The surface that this nanobody covers on small ribosomal subunit protein uS9 is the edge and face of a β-sheet, together with a neighbouring loop and helix. All structures and binding outcomes here are computed predictions, not laboratory measurements.

Target sequence: LPSYFRGPLQSVLVFGRKKTATAVAHCKHGNGLIKVNGWPLEMTEPRTLQYKLLEPVLLLGKERFASVDIHVRVKGGGLMAQIYAIHQSISEALEAYYQKYGSPSLPCQPPE

Starting binder: EVQLVESGGGLVQPGRSLTLSCAASGFTFSDRLMGWYRQAPGKQRELVAAIWSDMTDDADSVKGRFTISRDNAKNSIYLQMNSLRPEDTALYYCALGKGPGVMYVDDEDNYWGQGTQVTVSS

In silico complex, binder last:
């Protein structure tokens, strides 16, 4: 459905987990901002793992991220577990958002 | 069958506190994404707080004033509302996400309770 039928509340909340690490991603209409625990994604340390956090953008396409804001909070587990939980939550949130609120010309597959 | 029963709403004065309860049945409670929504007259329904396992997320409009919690032994979630303001007046709904880790904010596919009215006025 076109976004004007759904109003400004087009958003999805997705939780991800890796071992004891839990992340929540809130994906809503926006301008392509991704934050983790209140900090822009580019400020995540260590920088050598930053590309892994950007992997969903690379795999799903920058164009799909350009119209959404994603705010992620993460807790628990070790650093690597948190990174994987964040990666999972971002990927699933964007896919869920796009499937429901994306372009009418894109085919939507229900998750079953 | 899934059942969500809200309770604890009422009329309170500004600055007071109120605790909402949602008793849940008909599903395995401990790994489900649940939350509280509210809808004021003439406004769109908005997510107030969500909880999955021990992870929570709050709307900015209520951050620091409202706290969501869960009690797996009682199959219930709670919303502690402190420092209530007249703009918090709304019908408050308990919601269960259709999938275990995904909830659409405006999705009618959630399981909903009947709602409990909270009115904050002098």
């Amino acid at each position: 459905l076109p976004s004007y039928f759904r109003g400004p509340l087009q958003s999805v909340l997705v939780f991800g987990r890796k071992k004891t690490a839990t992340a929540v991603a809130h994906c809503k209409h926006g301008n392509g901002l991704i934050k983790v625990n209140g900090w822009p994604l580019e400020m995540t340390e260590p920088r050598t793992l930053q590309y892994k956090l950007l992997e969903p953008v690379l795999l799903l396409g920058k164009e799909r991220f350009a119209s959404v804001d994603i705010h992620v909070r993460v807790k628990g587990g070790g650093l690597m577990a948190q990174i994987y939980a964040i990666h999972q939550s971002i990927s699933e949130a964007l896919e869920a958002y796009y499937q429901k609120y994306g372009s009418p010309s894109l085919p939507c597959q229900p998750p079953e | 069958e899934v059942q969500l029963v809200e309770s604890g709403g009422g009329l309170v004065q500004p600055g007071r506190s109120l605790t909402l309860s949602c008793a849940a049945s008909g599903f395995t409670f401990s790994d489900r994404l649940m939350g509280w929504y509210r809808q004021a007259p003439g406004k769109q329904r908005e997510l107030v707080a969500a909880i999955w396992s021990d992870m929570t997320d709050d709307a900015d409009s209520v951050k620091g004033r409202f706290t969501i919690s869960r009690d797996n032994a009682k199959n219930s979630i709670y919303l502690q509302m402190n420092s209530l303001r007249p703009e918090d007046t709304a019908l408050y709904y308990c919601a269960l996400g259709k999938g275990p880790g995904v909830m659409y904010v405006d999705d009618e596919d959630n399981y909903w309770g009947q709602g409990t009215q909270v009115t904050v006025s002098s």

Numbering is sequential along each chain, not by an antibody scheme. At the start, CDR3 pairs with the backbone of target Ser11, Leu13 and Phe15, while CDR2 lies across the sheet. Each step alters the best design so far and is compared with it.

The first step is A50G/T56I. Binder Ala50 grazes target Leu13, and Thr56 forms a backbone hydrogen bond to target Arg73. Predicted binding is weaker, and the pair is dropped. The binder can no longer be placed reliably, so neither substitution can be singled out.

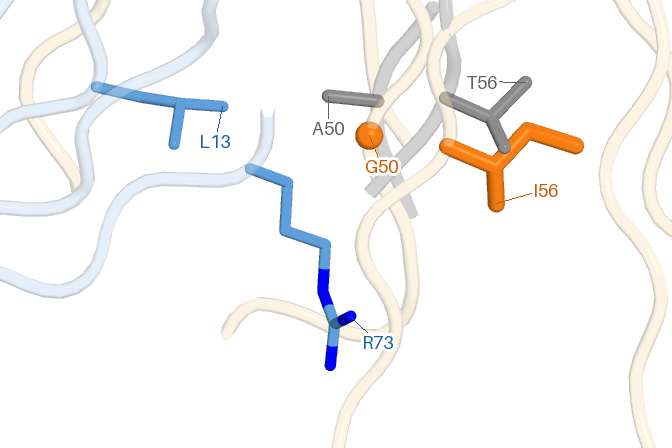
A50G/T56I near target Leu13 and Arg73, with old side chains gray, new ones orange and target residues blue. Throughout, dashed lines are the polar contacts of just the one model drawn; the description keeps to bonds found in a majority of the models.

In D31R/V105Y, binder Asp31 starts at the fringe of target Arg17, and Val105 pairs with target Ser11. The predicted effect is neutral, and neither is kept. Tyr105 reaches target Leu13 and hydrogen-bonds to target His26 but loses the backbone pairing, while Arg31 brings a positive charge near Arg17. Gains and costs may cancel.

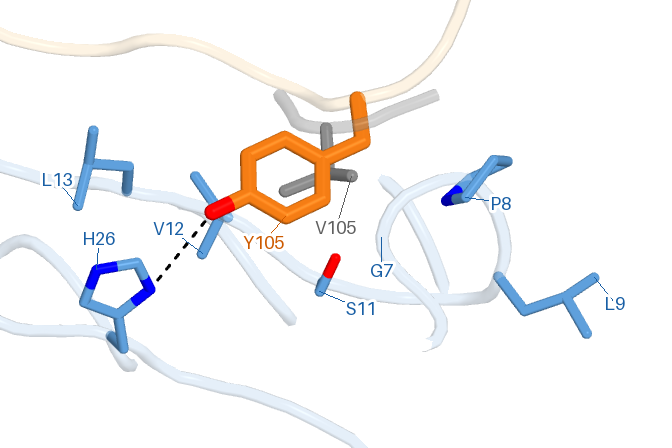
V105Y with target Ser11, Leu13 and His26.

L33T changes a CDR1 leucine resting against target Phe15. The modelled interaction gets stronger, and the substitution is carried forward. Threonine still touches Phe15, while binder Leu47 and Asp57 gain contacts with target Leu13 and Val24, respectively. The smaller side chain may let the surfaces settle closer.

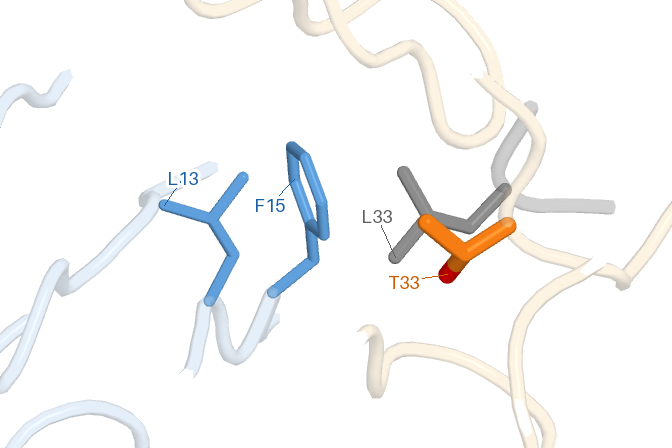
L33T with target Leu13 and Phe15.

M55V shortens a CDR2 methionine that spans target Phe15, Thr22, Val24, Arg73 and Lys75. It is predicted to be tolerated, but is not adopted. Valine keeps only Phe15 and Thr22; new contacts elsewhere, including a salt bridge from binder Asp54 to target Arg17, may compensate.

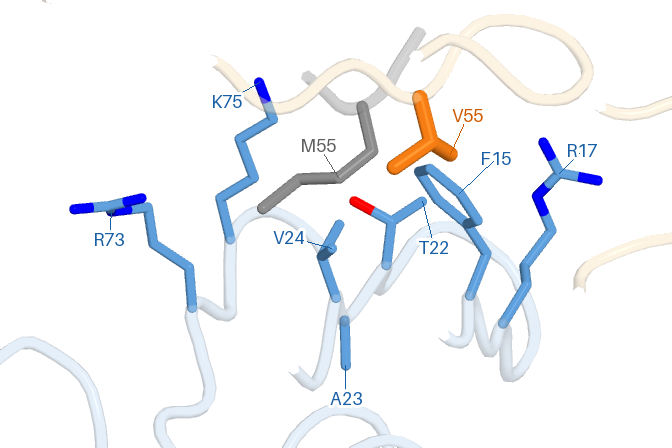
M55V among target Phe15, Thr22, Val24 and Lys75.

Y104R replaces a CDR3 tyrosine that sits among target Val12, Ala96, Lys100 and Tyr101 and hydrogen-bonds to the Ala96 backbone. The predicted effect is negative, so tyrosine stays. Arginine loses that bond, and both it and binder Asp106 lose contact with target Tyr101. Repulsion from Lys100 may add to the cost in this setting.

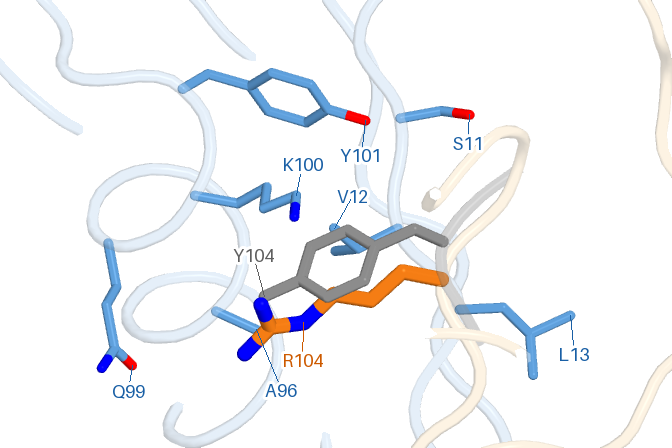
Y104R with target Val12, Ala96, Lys100 and Tyr101.

V102T/V105T changes two CDR3 valines, which touch target Val14 and Ser11, respectively. Predicted binding is about the same, and the valines remain. Thr102 makes only glancing contacts, while Thr105 adds hydrogen bonds to target Leu9 and Ser11, perhaps merely replacing bonds to water.

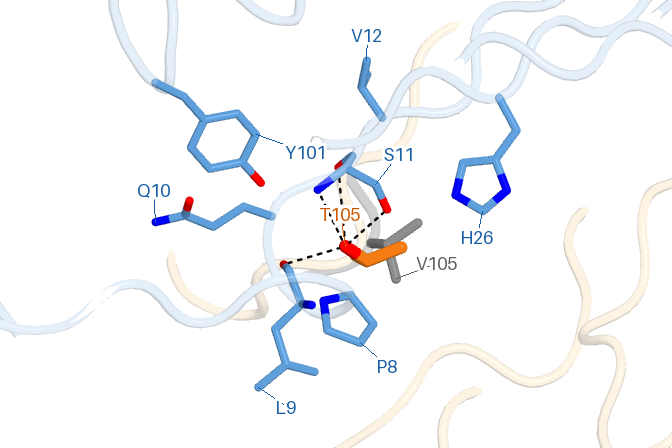
V105T beside target Leu9 and Ser11.

M55E puts an acid in place of the methionine stretching from target Phe15 to Arg73 and Lys75. It is predicted to diminish binding and is discarded. Glutamate touches only Phe15 and Thr22 of the target and forms no salt bridge. Valine is tolerated with those same contacts, so the likely cost is an unpaired charge on a largely nonpolar patch.

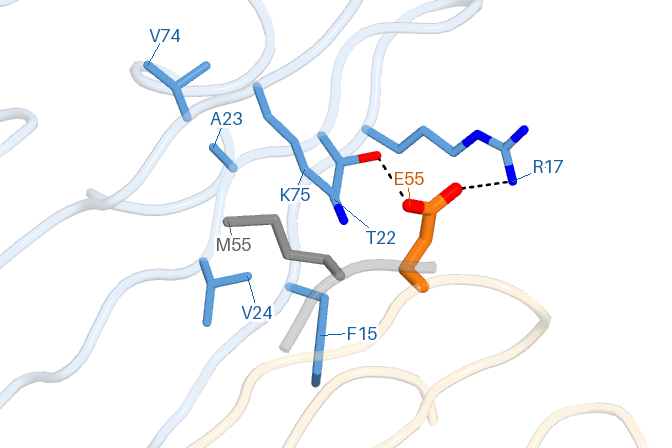
M55E with target Phe15, Thr22, Val24 and Lys75.

Y104W enlarges the ring lying between target Val12 and the helix. The modelled interaction gets weaker, and tyrosine is retained. Tryptophan touches the same residues but makes no hydrogen bond to target Ala96, suggesting that this bond, or the fit of the smaller ring, matters.

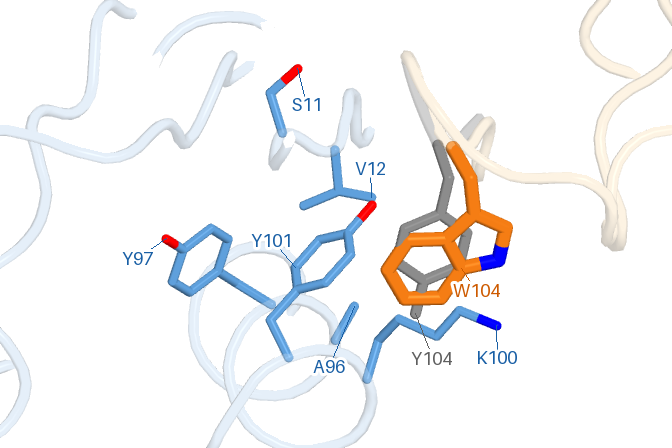
Y104W among target Val12, Ala96, Lys100 and Tyr101.

D57S/V105A trims binder Asp57, which touches target Val24, and Val105, which pairs with target Ser11. Predicted binding hardly moves, and the pair is set aside. Ser57 contacts target Leu13 instead. Ala105 preserves the backbone pairing, so a larger side chain seems dispensable there.

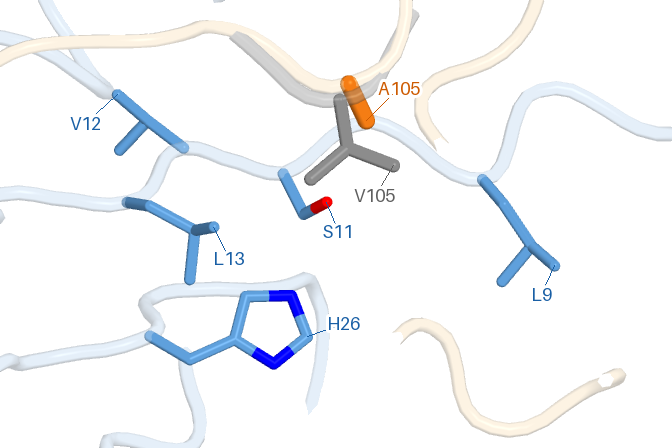
V105A near target Leu9, Ser11 and Leu13.

Y104H puts a smaller ring in place of the tyrosine bonded to target Ala96. This is predicted to be damaging and is not kept. Histidine holds on to target Val12 and Lys100 but loses Ala96 and Tyr101, probably for lack of reach.

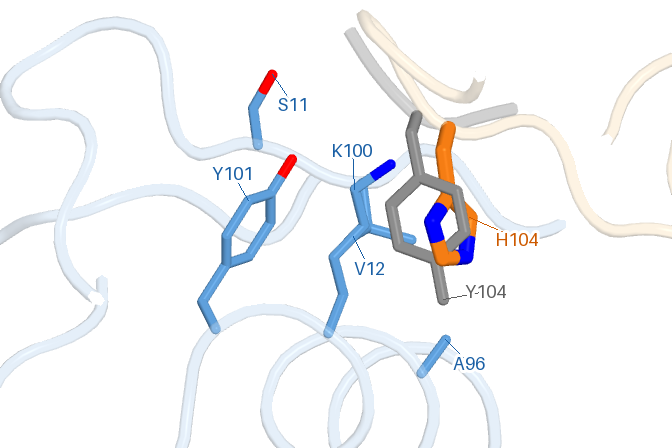
Y104H with target Val12, Ala96, Lys100 and Tyr101.

W52H replaces the CDR2 tryptophan covering target Phe15, Arg17 and Thr22. Predicted binding is weaker, so tryptophan stays. Histidine reaches only Phe15, and the design at this stage apparently depends on the broader coverage.

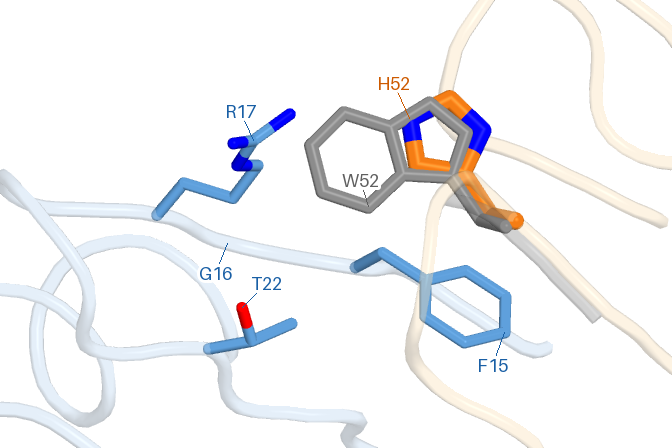
W52H with target Phe15, Arg17 and Thr22.

D57Y/V102I changes the aspartate against target Val24 and the valine against target Val14. The predicted effect is positive, and both substitutions enter the best design so far. Tyr57 lies against target Leu13 and His26, Ile102 only skims the edge strand, and binder Met55 gains target Ala23 and Val74. The new aromatic packing is a plausible cause, though the substitutions are not tested apart.

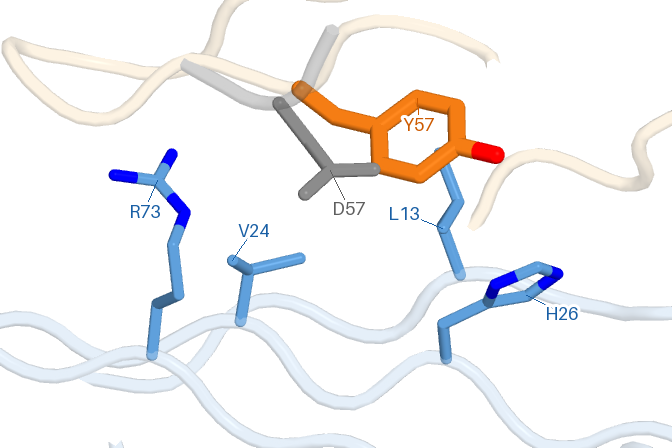
D57Y among target Leu13, Val24, His26 and Arg73.

M55Y introduces a ring where methionine now touches target Phe15, Thr22 to Val24, and Arg73 to Lys75. The modelled interaction gets much weaker, and methionine remains. Tyrosine keeps only Phe15 and Thr22, and binder Thr56 loses its backbone hydrogen bond to target Arg73. The rigid ring probably fits poorly and displaces the adjoining backbone.

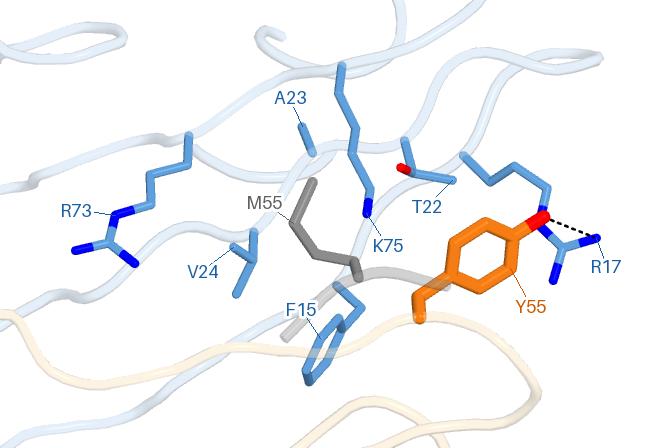
M55Y with target Phe15, Thr22, Arg73 and Lys75.

W52H comes up again, with the tryptophan now against target Phe15, Gly16 and Arg17. Predicted binding is essentially unchanged, and histidine is not adopted. It again touches only Phe15, but binder Ile102 gains target Val14. The substitutions acquired in between may make the large ring less necessary.

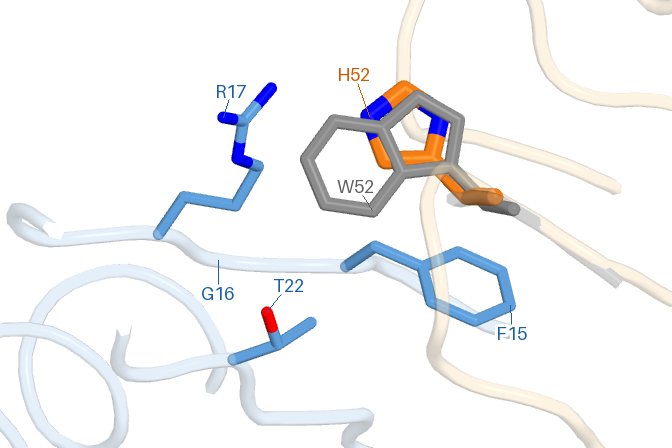
W52H beside target Phe15, Gly16 and Arg17.

G101R adds a side chain to a CDR3 glycine that pairs with the backbone of target Phe15. It is predicted to boost binding and is kept. Arginine preserves the pairing, lies against Phe15, adds a hydrogen bond to its backbone and forms a salt bridge with target Glu92. Binder Ile102 also settles onto target Val14. Linking strand and helix through one residue probably explains the gain.

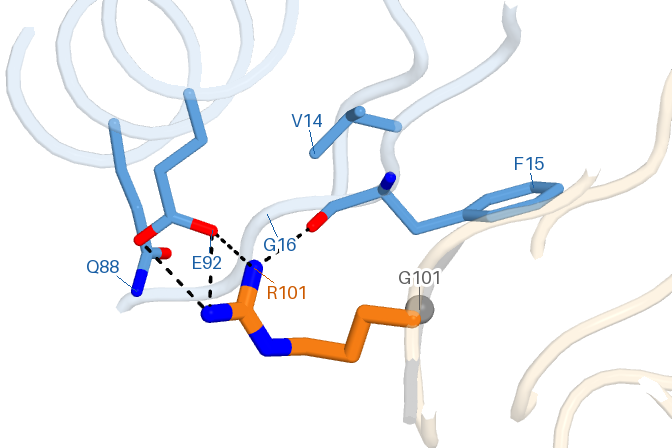
G101R with target Val14, Phe15 and Glu92.

V105S replaces a valine touching target Leu9 and Ser11. The predicted effect is negligible, and valine stays. Serine keeps the pairing and adds hydrogen bonds to the backbone of both residues. Losses elsewhere may offset these: the binder framework leaves Leu9, and binder Tyr104 loses its bond to target Ala96.

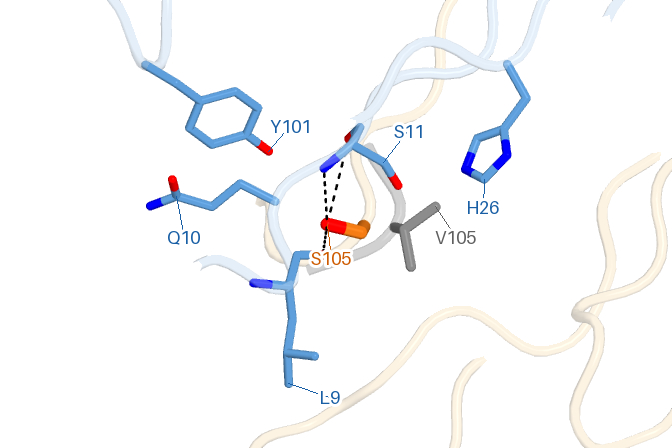
V105S near target Leu9, Gln10 and Ser11.

Y104R is repeated, with the tyrosine still among target Val12, Ala96, Lys100 and Tyr101. This time it is predicted to be tolerated, though it is not carried forward. Arginine touches Val12 and Lys100 and now hydrogen-bonds to the Ala96 backbone. Every damaging replacement here lacks that bond, which may explain the difference, although V105S shows that its loss is not always costly.

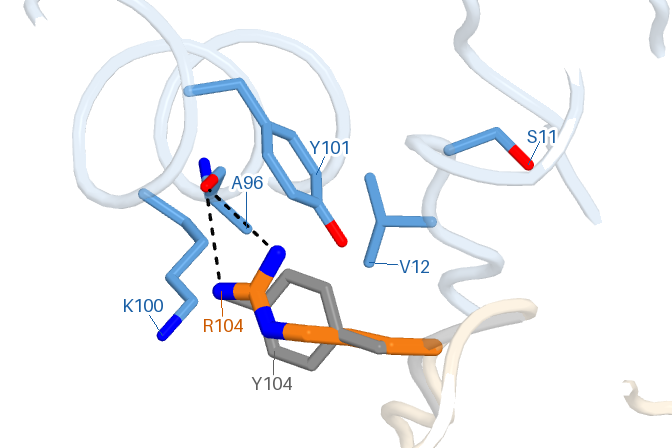
Y104R beside target Val12, Ala96 and Lys100.

Y57F removes the hydroxyl from the ring against target Leu13 and His26. The modelled interaction holds steady, and tyrosine is retained. Phenylalanine makes the same contacts, suggesting that the ring matters more than the hydroxyl.

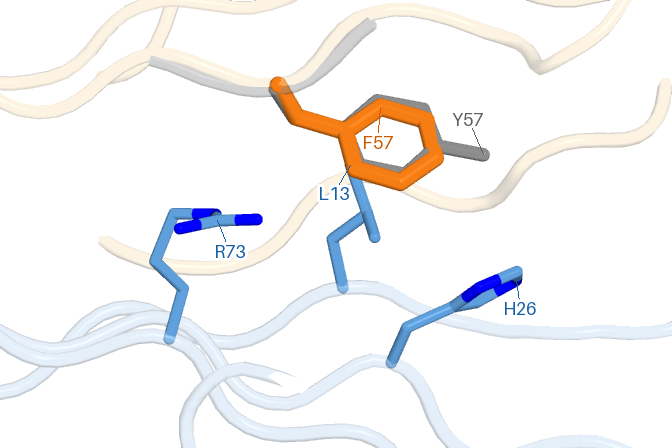
Y57F with target Leu13, His26 and Arg73.

I102R/E108D changes the isoleucine on target Val14 and a glutamate salt-bridged to target Lys100. The pair is predicted to be advantageous and is adopted. Both contacts persist, and binder Asp107 gains a backbone hydrogen bond to Lys100. This small difference does not clearly explain the gain or assign it to either substitution.

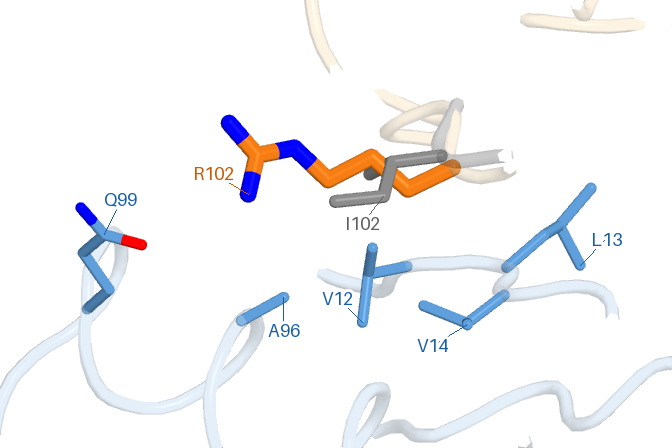
I102R among target Val12, Val14, Ala96 and Gln99.

The best design overall carries L33T/D57Y/G101R/V102R/E108D. Its predicted binding is much stronger than that of the starting binder, and its interface is modelled with confidence.

Final binder: EVQLVESGGGLVQPGRSLTLSCAASGFTFSDRTMGWYRQAPGKQRELVAAIWSDMTYDADSVKGRFTISRDNAKNSIYLQMNSLRPEDTALYYCALGKGPRRMYVDDDDNYWGQGTQVTVSS

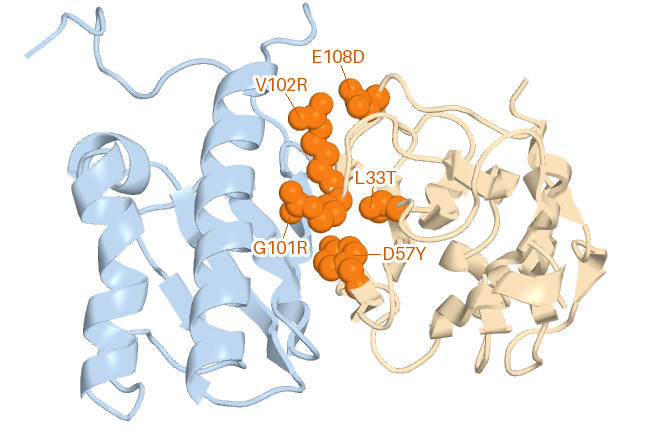
The whole final complex, with the target pale blue, the binder pale orange and side chains that differ from the start as orange spheres.

Against this target, the predictions favor a CDR3 that runs along the sheet edge, with binder residues 101, 103 and 105 pairing with the backbone of target Phe15, Leu13 and Ser11. Arginine suits binder position 101, where it also reaches target Glu92, while position 105 accepts varied side chains. Tyrosine is the most dependable choice at 104, combining packing with a hydrogen bond to target Ala96. Binder aspartates at 106 and 108 complement target Lys100, although the evidence for Asp108 comes only jointly with Arg102.

On the sheet face, they favor a flexible, nonpolar methionine at binder position 55, threonine over leucine at 33, and probably an aromatic ring at 57 against target Leu13 and His26. Tryptophan is the safer residue at 52. They argue against glutamate and especially tyrosine at 55, histidine or tryptophan at 104, and the A50G/T56I pair. W52H and Y104R are predicted to be tolerated only in later backgrounds, and neither offers a gain.